Side-chain substitutions in a minibinder against a DUF4406 domain-containing protein

The target is a DUF4406 domain-containing protein from Pseudomonadota, possibly a single domain of it, with the sequence: MKRIYISGPMSGMPEHNFPAFNAEAARLRALGYDVVNPAELNPEPEKTWHDCLRTDLMELLTCDAIALLAGWQKSAGAHLEIHVAHRVGIDIVEAKDIHQGAALAAAQEPHTPEGRVHQPTVKGRTHEQAAQ

The starting design is a 67-residue minibinder with the sequence: QDEEEDEEIIMEILAAMAAESPNGGSPELQELIAELAKLMKESGSNPSPEEKEQFKKLFKKILELMQ

Structure prediction before any mutation:
């Protein structure tokens, strides 16, 4: 696991939950991971919904894992990203469970980190909250 | 049941993105979206390594055509 996409709730949160995204990006980068942080990808307020999402999904496809922030269970965007990750073979983990530095994790899991990183259980969601 | 939910979610987002894209009506884009739907149905809830790679290639190409 080398490149991590941060996923979690944004809509309806104070400051779009960007402080939580930015704090986790800093933490994972300090552990040596290459981090894709959606809060950094789409800073312009005038960017359209489909442009933001297309950019996010294109970057997700370059990642080895999704790190799920607290509250991800209520986020339709996070559930979309989880479904895509499952279909393409990107690992799905809760961010709070990532404690190892990137060099150590890579040495123990040269191809996929699935055996080392806890996979979250994805609860069912209503279809009405797919895609923003 | 999960594959039906993820197929619905993915297909709804692709339809919405295509509707707002300048190239959303292209026959090539629509054919690739239909191919992705077929792949999701054939793969079920536990795609093989080959099906995962095929999904990634198709999905990436769809997103690139929507730019």
């Amino acid at each position: 696991m080398k490149r991590i996409y941060i996923s979690g709730p944004m809509s309806g949160m104070p400051e779009h939950n960007f402080p939580a995204f930015n704090a986790e990006a800093a933490r994972l980068r300090a552990l040596g991971y290459d981090v894709v942080n959606p809060a950094e990808l789409n800073p312009e307020p005038e960017k359209t919904w489909h442009d933001c999402l297309r950019t996010d999904l294109m970057e997700l496809l370059t990642c080895d894992a999704i790190a799920l922030l607290a509250g991800w269970q209520k986020s339709a965007g996070a559930h979309l990203e989880i479904h895509v990750a499952h279909r393409v073979g990107i690992d799905i983990v809760e961010a709070k469970d990532i404690h190892q530095g990137a060099a150590l994790a890579a040495a123990q899991e040269p191809h996929t980190p699935e055996g080392r990183v806890h996979q979250p259980t994805v609860k069912g969601r209503t279809h009405e909250q797919a895609a923003q | 049941q999960d594959e039906e939910e993820d197929e619905e979610i993915i297909m709804e987002i692709l339809a919405a993105m295509a509707a707002e894209s300048p190239n959303g009506g292209s026959p090539e884009l629509q054919e690739l979206i239909a191919e992705l739907a077929k792949l999701m149905k054939e793969s079920g809830s536990n795609p093989s390594p080959e099906e995962k790679e095929q999904f990634k290639k198709l999905f990436k190409k769809i997103l690139e055509l929507m730019q």

The site is mostly helical. Target residues Trp49, Leu53, Leu57, Met58, Leu61, Leu80, Val84 and Val88 supply its hydrophobic surface, while His50, Arg54, His83, His86 and Arg87 offer polar and charged groups. In the starting design, the binder's first helix runs from target His83 and Arg87 toward Trp49 and His50, and its third helix spans target Val88 to Arg54. Its second helix and the following loop meet target His86 and Arg87.

Each effect described here is judged from a predicted interface, so structures and outcomes alike are computed rather than measured. Every mutant is made from, and compared with, the running best, which is initially the starting design.

(1) Pro47→Ile, in the loop before the binder's third helix, ranks worse. The proline only grazes target His86 and Arg87. Isoleucine rests more fully against that arginine, but the backbone hydrogen bond between binder Gly44 and target Arg87 disappears. Proline's rigid ring may maintain a loop shape that is worth more than the added contact.

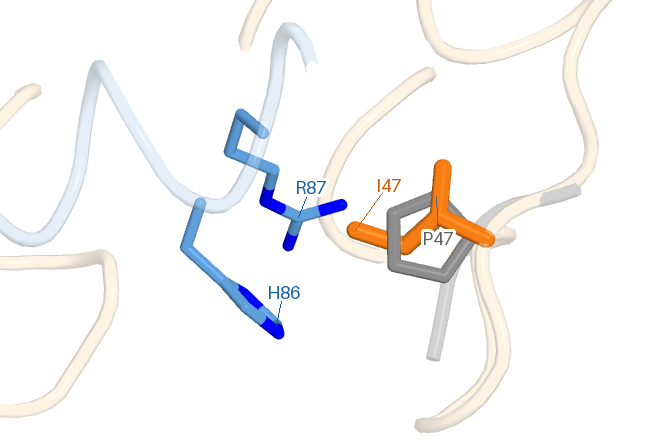
Pro47→Ile, with the old side chain in gray, the new one in orange, and target His86 and Arg87 in blue. In every panel, a dashed line is a polar contact in that particular model; the description keeps to bonds found in a majority of the models.

(2) Phe55→Glu, in the third helix, is computed to be favorable. The phenyl ring lies against target Arg87 and Val88, whereas glutamate forms a salt bridge with Arg87. Binder Asp6 and Pro47 also settle against that arginine, and binder Glu5 meets target His83. Charge pairing appears to outweigh the losses: binder Ile9 leaves target Leu80, binder Phe59 leaves target Leu57, and binder Glu20 gives up a hydrogen bond to target His50. The substitution is carried forward.

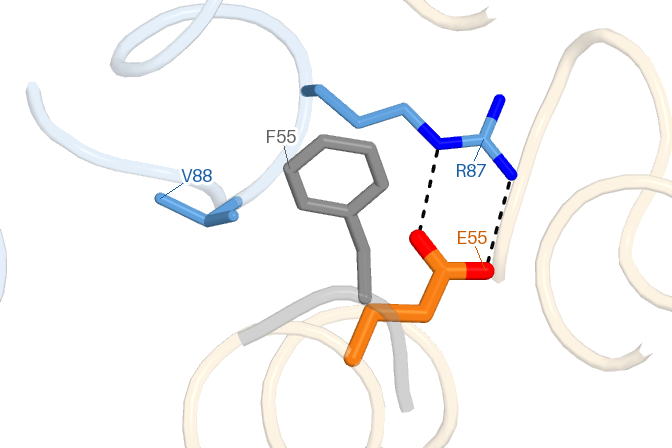
Phe55→Glu beside target Arg87 and Val88.

(3) Glu3→Ala, near the start of the first helix, ranks better. Neither side chain does more than brush target Arg87, so direct contacts do not explain the result, although binder Ile9 regains target Leu80. Alanine's strong helical preference may help to seat this helix. The running best now carries Glu3→Ala + Phe55→Glu.

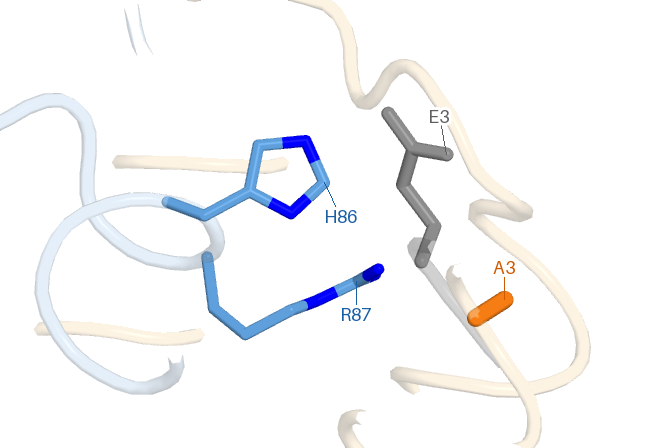
Glu3→Ala, shown with target His86 and Arg87.

(4) Phe59→Met, in the third helix, leaves the ranking about the same. Phenylalanine contacts target Leu61 and Val84; methionine keeps Leu61 and trades Val84 for Arg87 and Val88. Binder Met40 loses its backbone hydrogen bond to target Arg87. Either large hydrophobic side chain seems to suit this patch, and the running best retains phenylalanine.

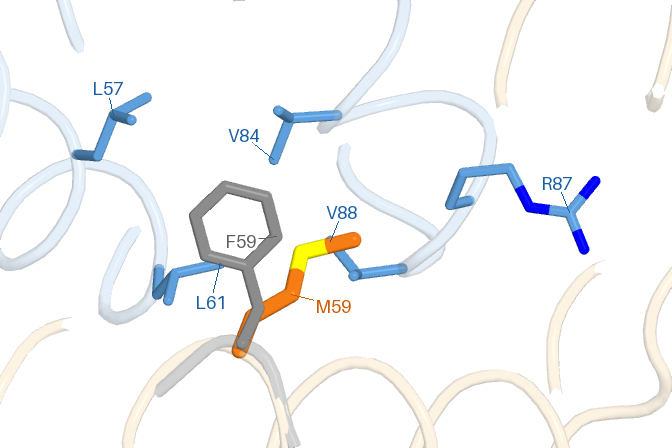
Phe59→Met among target Leu57, Leu61, Val84, Arg87 and Val88.

(5) Asp6→Gln, in the first helix, ranks far worse. Aspartate hydrogen-bonds to target His83 and His86 and forms a salt bridge with Arg87. Glutamine still lies against His83 and Arg87, but its polar bonding is reduced to a hydrogen bond with the arginine. A longer, neutral side chain apparently cannot reproduce the network around the short carboxylate.

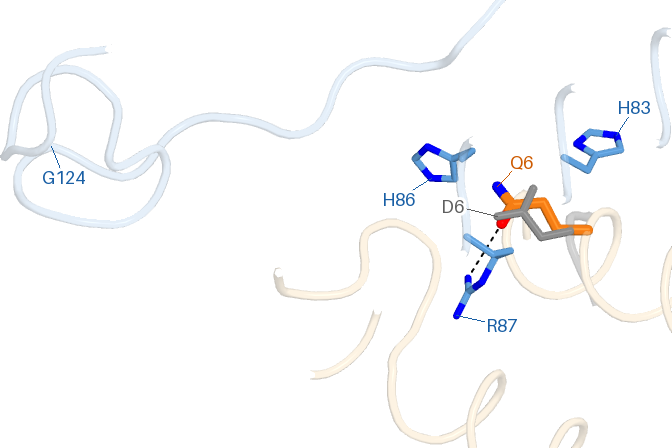
Asp6→Gln with target His83, His86, Arg87 and Gly124.

(6) Ile9→Met, a turn further along the same helix, is computed to be unfavorable. Both side chains contact target Leu80 and His83, and binder Ala16 even gains target His50, so the contacts offer no clear cause. The branched isoleucine may simply fit with less loss of freedom than the flexible methionine.

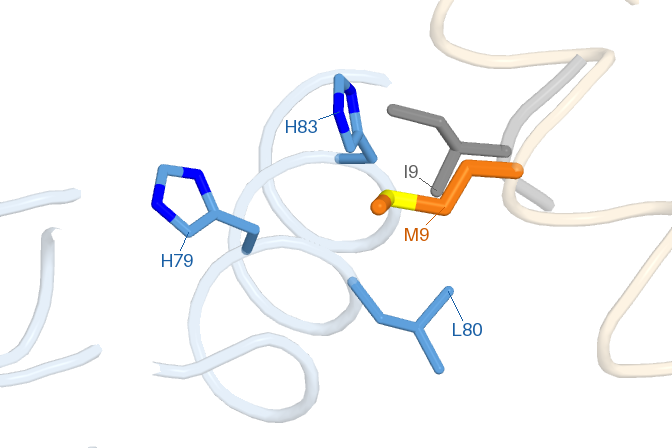
Ile9→Met next to target His79, Leu80 and His83.

(7) The loop mutant Pro47→Gln ranks far worse. In the running best the proline rests on target Arg87, as does the glutamine that replaces it. The differences lie elsewhere: binder Asp6 loses its salt bridge to that arginine, binder Glu55 no longer lies closely against it, and binder Ile10 shifts from target His83 to Arg87. This suggests that the loop helps to organize the contacts around the arginine.

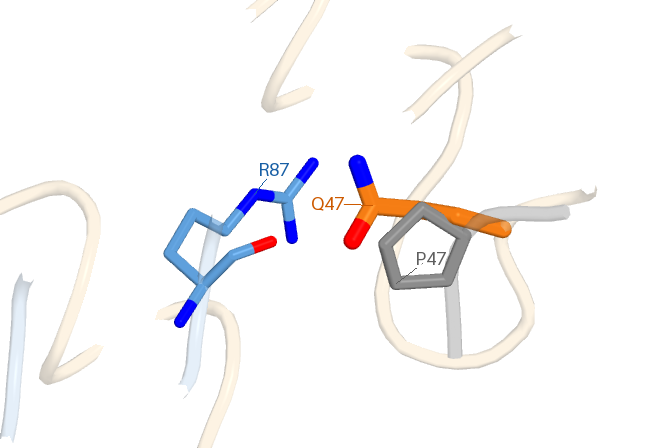
Pro47→Gln at target Arg87, with the old binder superimposed on the new pose.

(8) Glu55→Arg, in the third helix, is computed to be strongly unfavorable. Glutamate lies against target Arg87 and pairs with its charge, while the mutant cannot be placed reliably on the target, leaving no new contacts to interpret. Repulsion between the two arginines is a likely cause, consistent with an order at this position of acidic over neutral aromatic over basic.

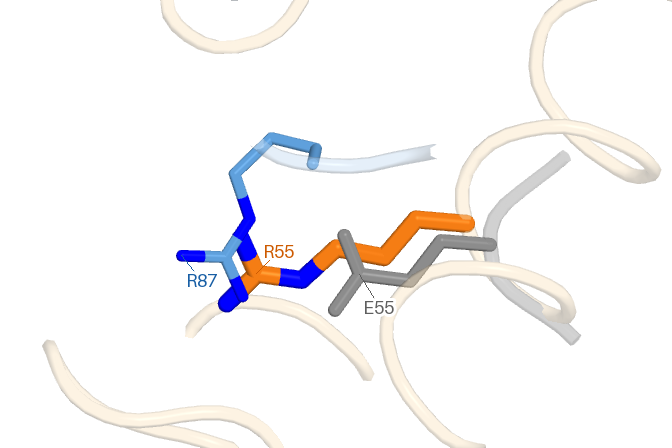
Glu55→Arg near target Arg87, with the mutant superimposed on the earlier design's pose.

(9) With Glu5→Tyr, in the first helix, the design ranks worse. Tyrosine contacts target His83 just as glutamate does, and binder Ala16 and Gln67 gain target His50 and Met58, respectively. These contacts do not account for the decline, though the loss of negative charge near a basic part of the target may contribute.

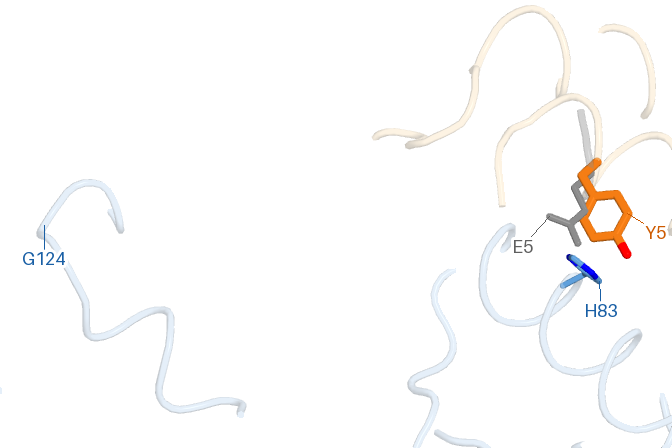
Glu5→Tyr alongside target His83 and Gly124.

(10) Asn46→Tyr, in the loop before the third helix, is computed to be roughly neutral. Neither residue makes a lasting contact with the target, so the aromatic ring presumably has little to add. The substitution is not carried forward.

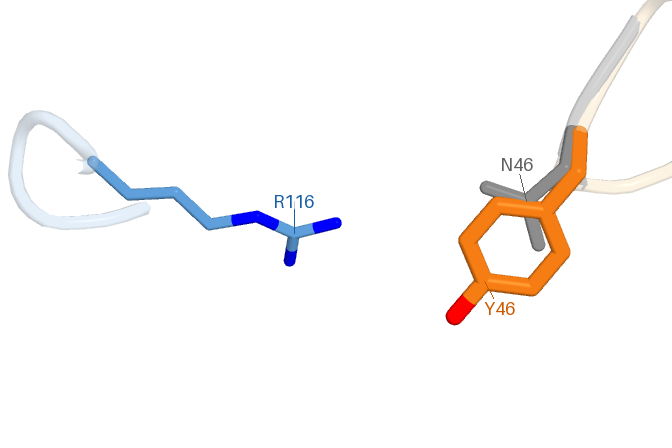
Asn46→Tyr and target Arg116, with the old binder overlaid on the new pose.

(11) Lys52→Gln, early in the third helix, ranks about level with the running best. Both side chains lie against target Val88 and Gly89, which suggests that this contact depends on their shared hydrocarbon stem more than on a positive charge. Lysine stays in place.

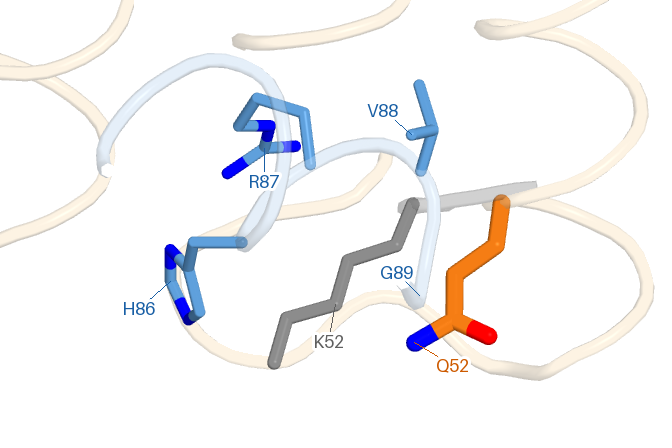
Lys52→Gln with target His86, Arg87, Val88 and Gly89.

(12) Asp2→Leu, at the binder's amino-terminal end, is computed to be unfavorable. Aspartate forms a salt bridge with Arg125, in a loop of the target, whereas leucine finds no consistent partner. Binder Ile9 also parts from target Leu80, and binder Glu55 fits less closely against target Arg87. The charge pair probably helps to tether this end of the first helix.

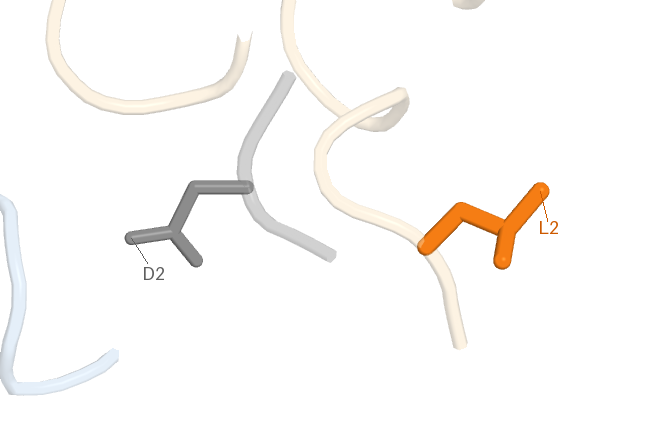
Asp2→Leu, with the old binder overlaid on the new pose and no target residue near enough to draw.

(13) The first-helix mutant Glu5→Val ranks worse. Valine preserves glutamate's contact with target His83, and no other change in contacts explains the outcome. Since a small branched residue and a large aromatic one both fall short here, the missing carboxylate is a plausible common cause.

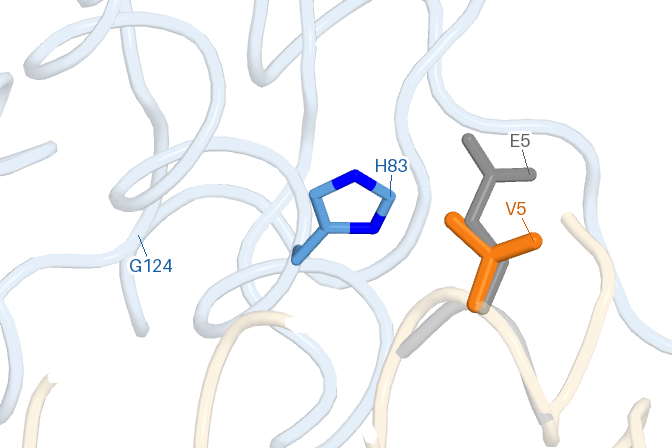
Glu5→Val beside target His83 and Gly124.

(14) Pro47→Tyr, in the loop, is computed to be highly unfavorable. Tyrosine keeps proline's contact with target Arg87 and adds hydrogen bonds to the backbone of His86 and Arg87. However, binder Asp6 loses its salt bridge, and binder Ile9 and Ile10 separate from target Leu80 and His83, respectively. As with isoleucine and glutamine, replacing the proline seems to cost more in the surrounding interface than it returns locally.

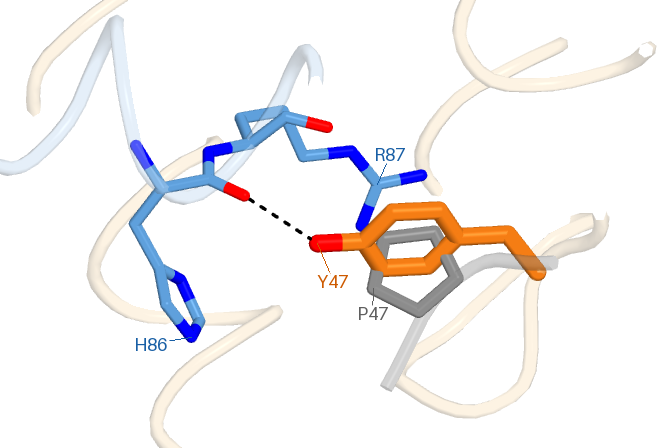
Pro47→Tyr next to target His86 and Arg87.

(15) Ala3→Gln, in the first helix, ranks worse. Alanine scarcely reaches target Arg87, while glutamine extends to target His86, and binder Glu55 loses its close fit against the arginine. Both glutamate and glutamine rank below alanine here, which points to small size or helical preference, more than charge, as the useful property.

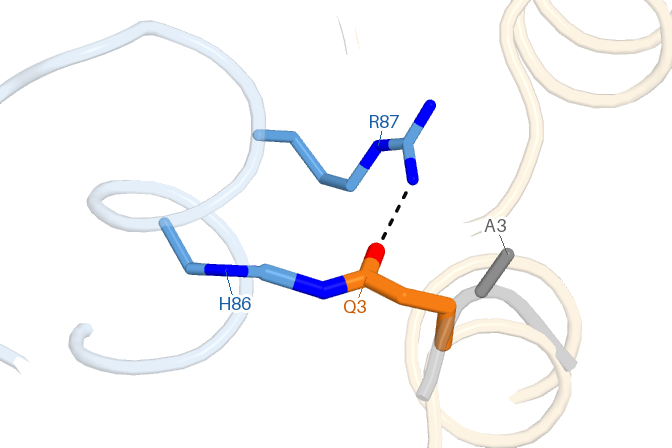
Ala3→Gln, shown with target His86 and Arg87.

(16) With Leu63→Thr, late in the third helix, the design ranks far worse. Leucine covers target Leu57 and Met58 and makes a backbone hydrogen bond to target Arg54; for the mutant, no dependable arrangement of the complex emerges. Threonine is shorter, more polar and less suited to a helix, so it probably removes a hydrophobic anchor.

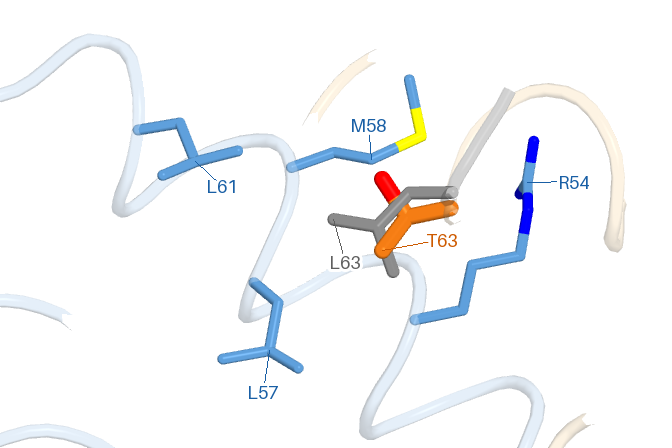
Leu63→Thr, overlaid on the earlier design's pose, with target Arg54, Leu57, Met58 and Leu61.

(17) Asp6→Tyr, in the first helix, is computed to be strongly unfavorable. Aspartate's polar bonds to target His83, His86 and Arg87 give way to a ring lying against target His79 and His83. The binder shifts position: its Glu5 loses target His83, and its Ile9 loses both Leu80 and His83. As with glutamine, loss of the carboxylate is the likely cause, perhaps compounded here by bulk.

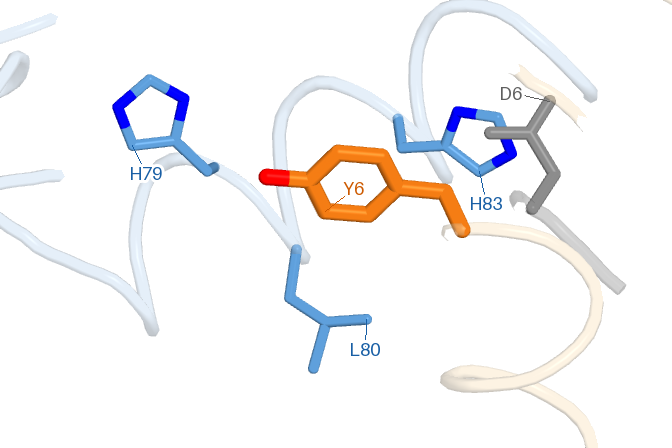
Asp6→Tyr with target His79, Leu80 and His83, the old binder being superimposed on the new pose.

(18) Ile10→Met, also in the first helix, ranks far worse. Isoleucine sits against target His83 and Val84, whereas methionine keeps His83 but exchanges Val84 for Leu80. Binder Glu5 loses target His83, and binder Asp6 loses its hydrogen bond to that histidine and its close contact with target Arg87. Hydrophobicity alone appears insufficient, and the branched shape may position the neighboring polar groups.

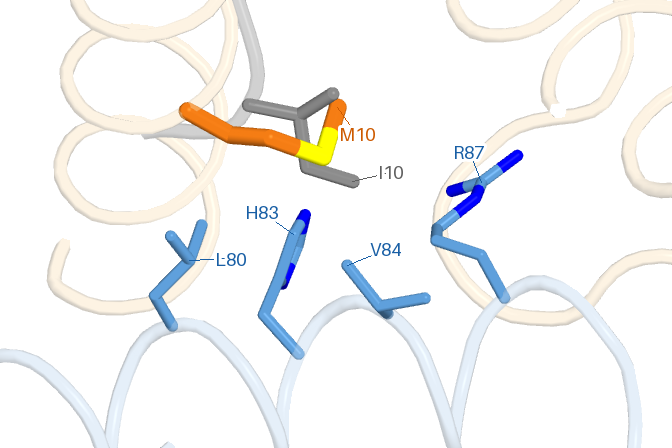
Ile10→Met among target Leu80, His83, Val84 and Arg87.

The best design overall carries Glu3→Ala + Phe55→Glu. It ranks far better than the starting design, and its interface is predicted with confidence. Its sequence is: QDAEEDEEIIMEILAAMAAESPNGGSPELQELIAELAKLMKESGSNPSPEEKEQEKKLFKKILELMQ

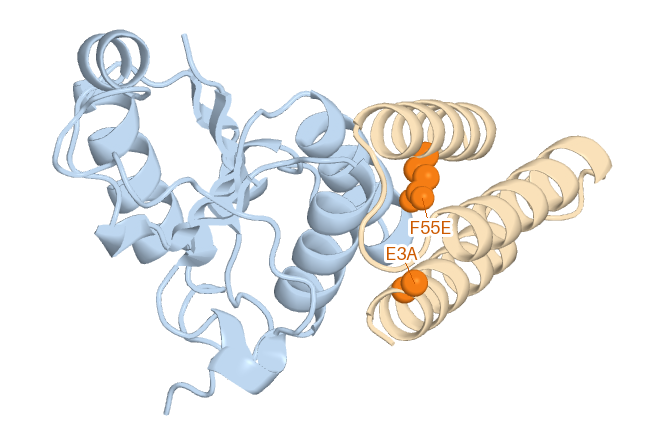
The final complex, with the target in pale blue, the binder in pale orange, and the substituted binder side chains Ala3 and Glu55 as orange spheres.

Taken together, the predictions favor a binder that offers acidic side chains to the target's arginines and well-fitted hydrophobic ones to its helices. Target Arg87 is the focus, forming salt bridges with binder Asp6 and Glu55 and backbone hydrogen bonds with binder Met40 and Gly44. Asp6 also links target His83 and His86, while binder Asp2 pairs with target Arg125. Glutamate is preferred at binder position 5, although its contacts do not show why.

For the hydrophobic part of the interface, the predictions favor branched isoleucines at binder positions 9 and 10, over target Leu80, His83 and Val84, and leucine at binder position 63, over target Leu57 and Met58. Binder Ile13, Ala16 and Met17 cover the region around target Trp49, but their preferences are untested. Alanine at binder position 3 and proline at 47 appear to support the interface indirectly. There is more latitude at 59, which accepts phenylalanine or methionine, at 52, which accepts lysine or glutamine, and at 46, which accepts asparagine or tyrosine.

The predictions weigh most heavily against a positive charge at binder position 55, loss of the carboxylate at 6, methionine at 10, a small polar residue at 63, and replacement of the loop proline. They do not reward new contacts that come at the expense of the network around target Arg87.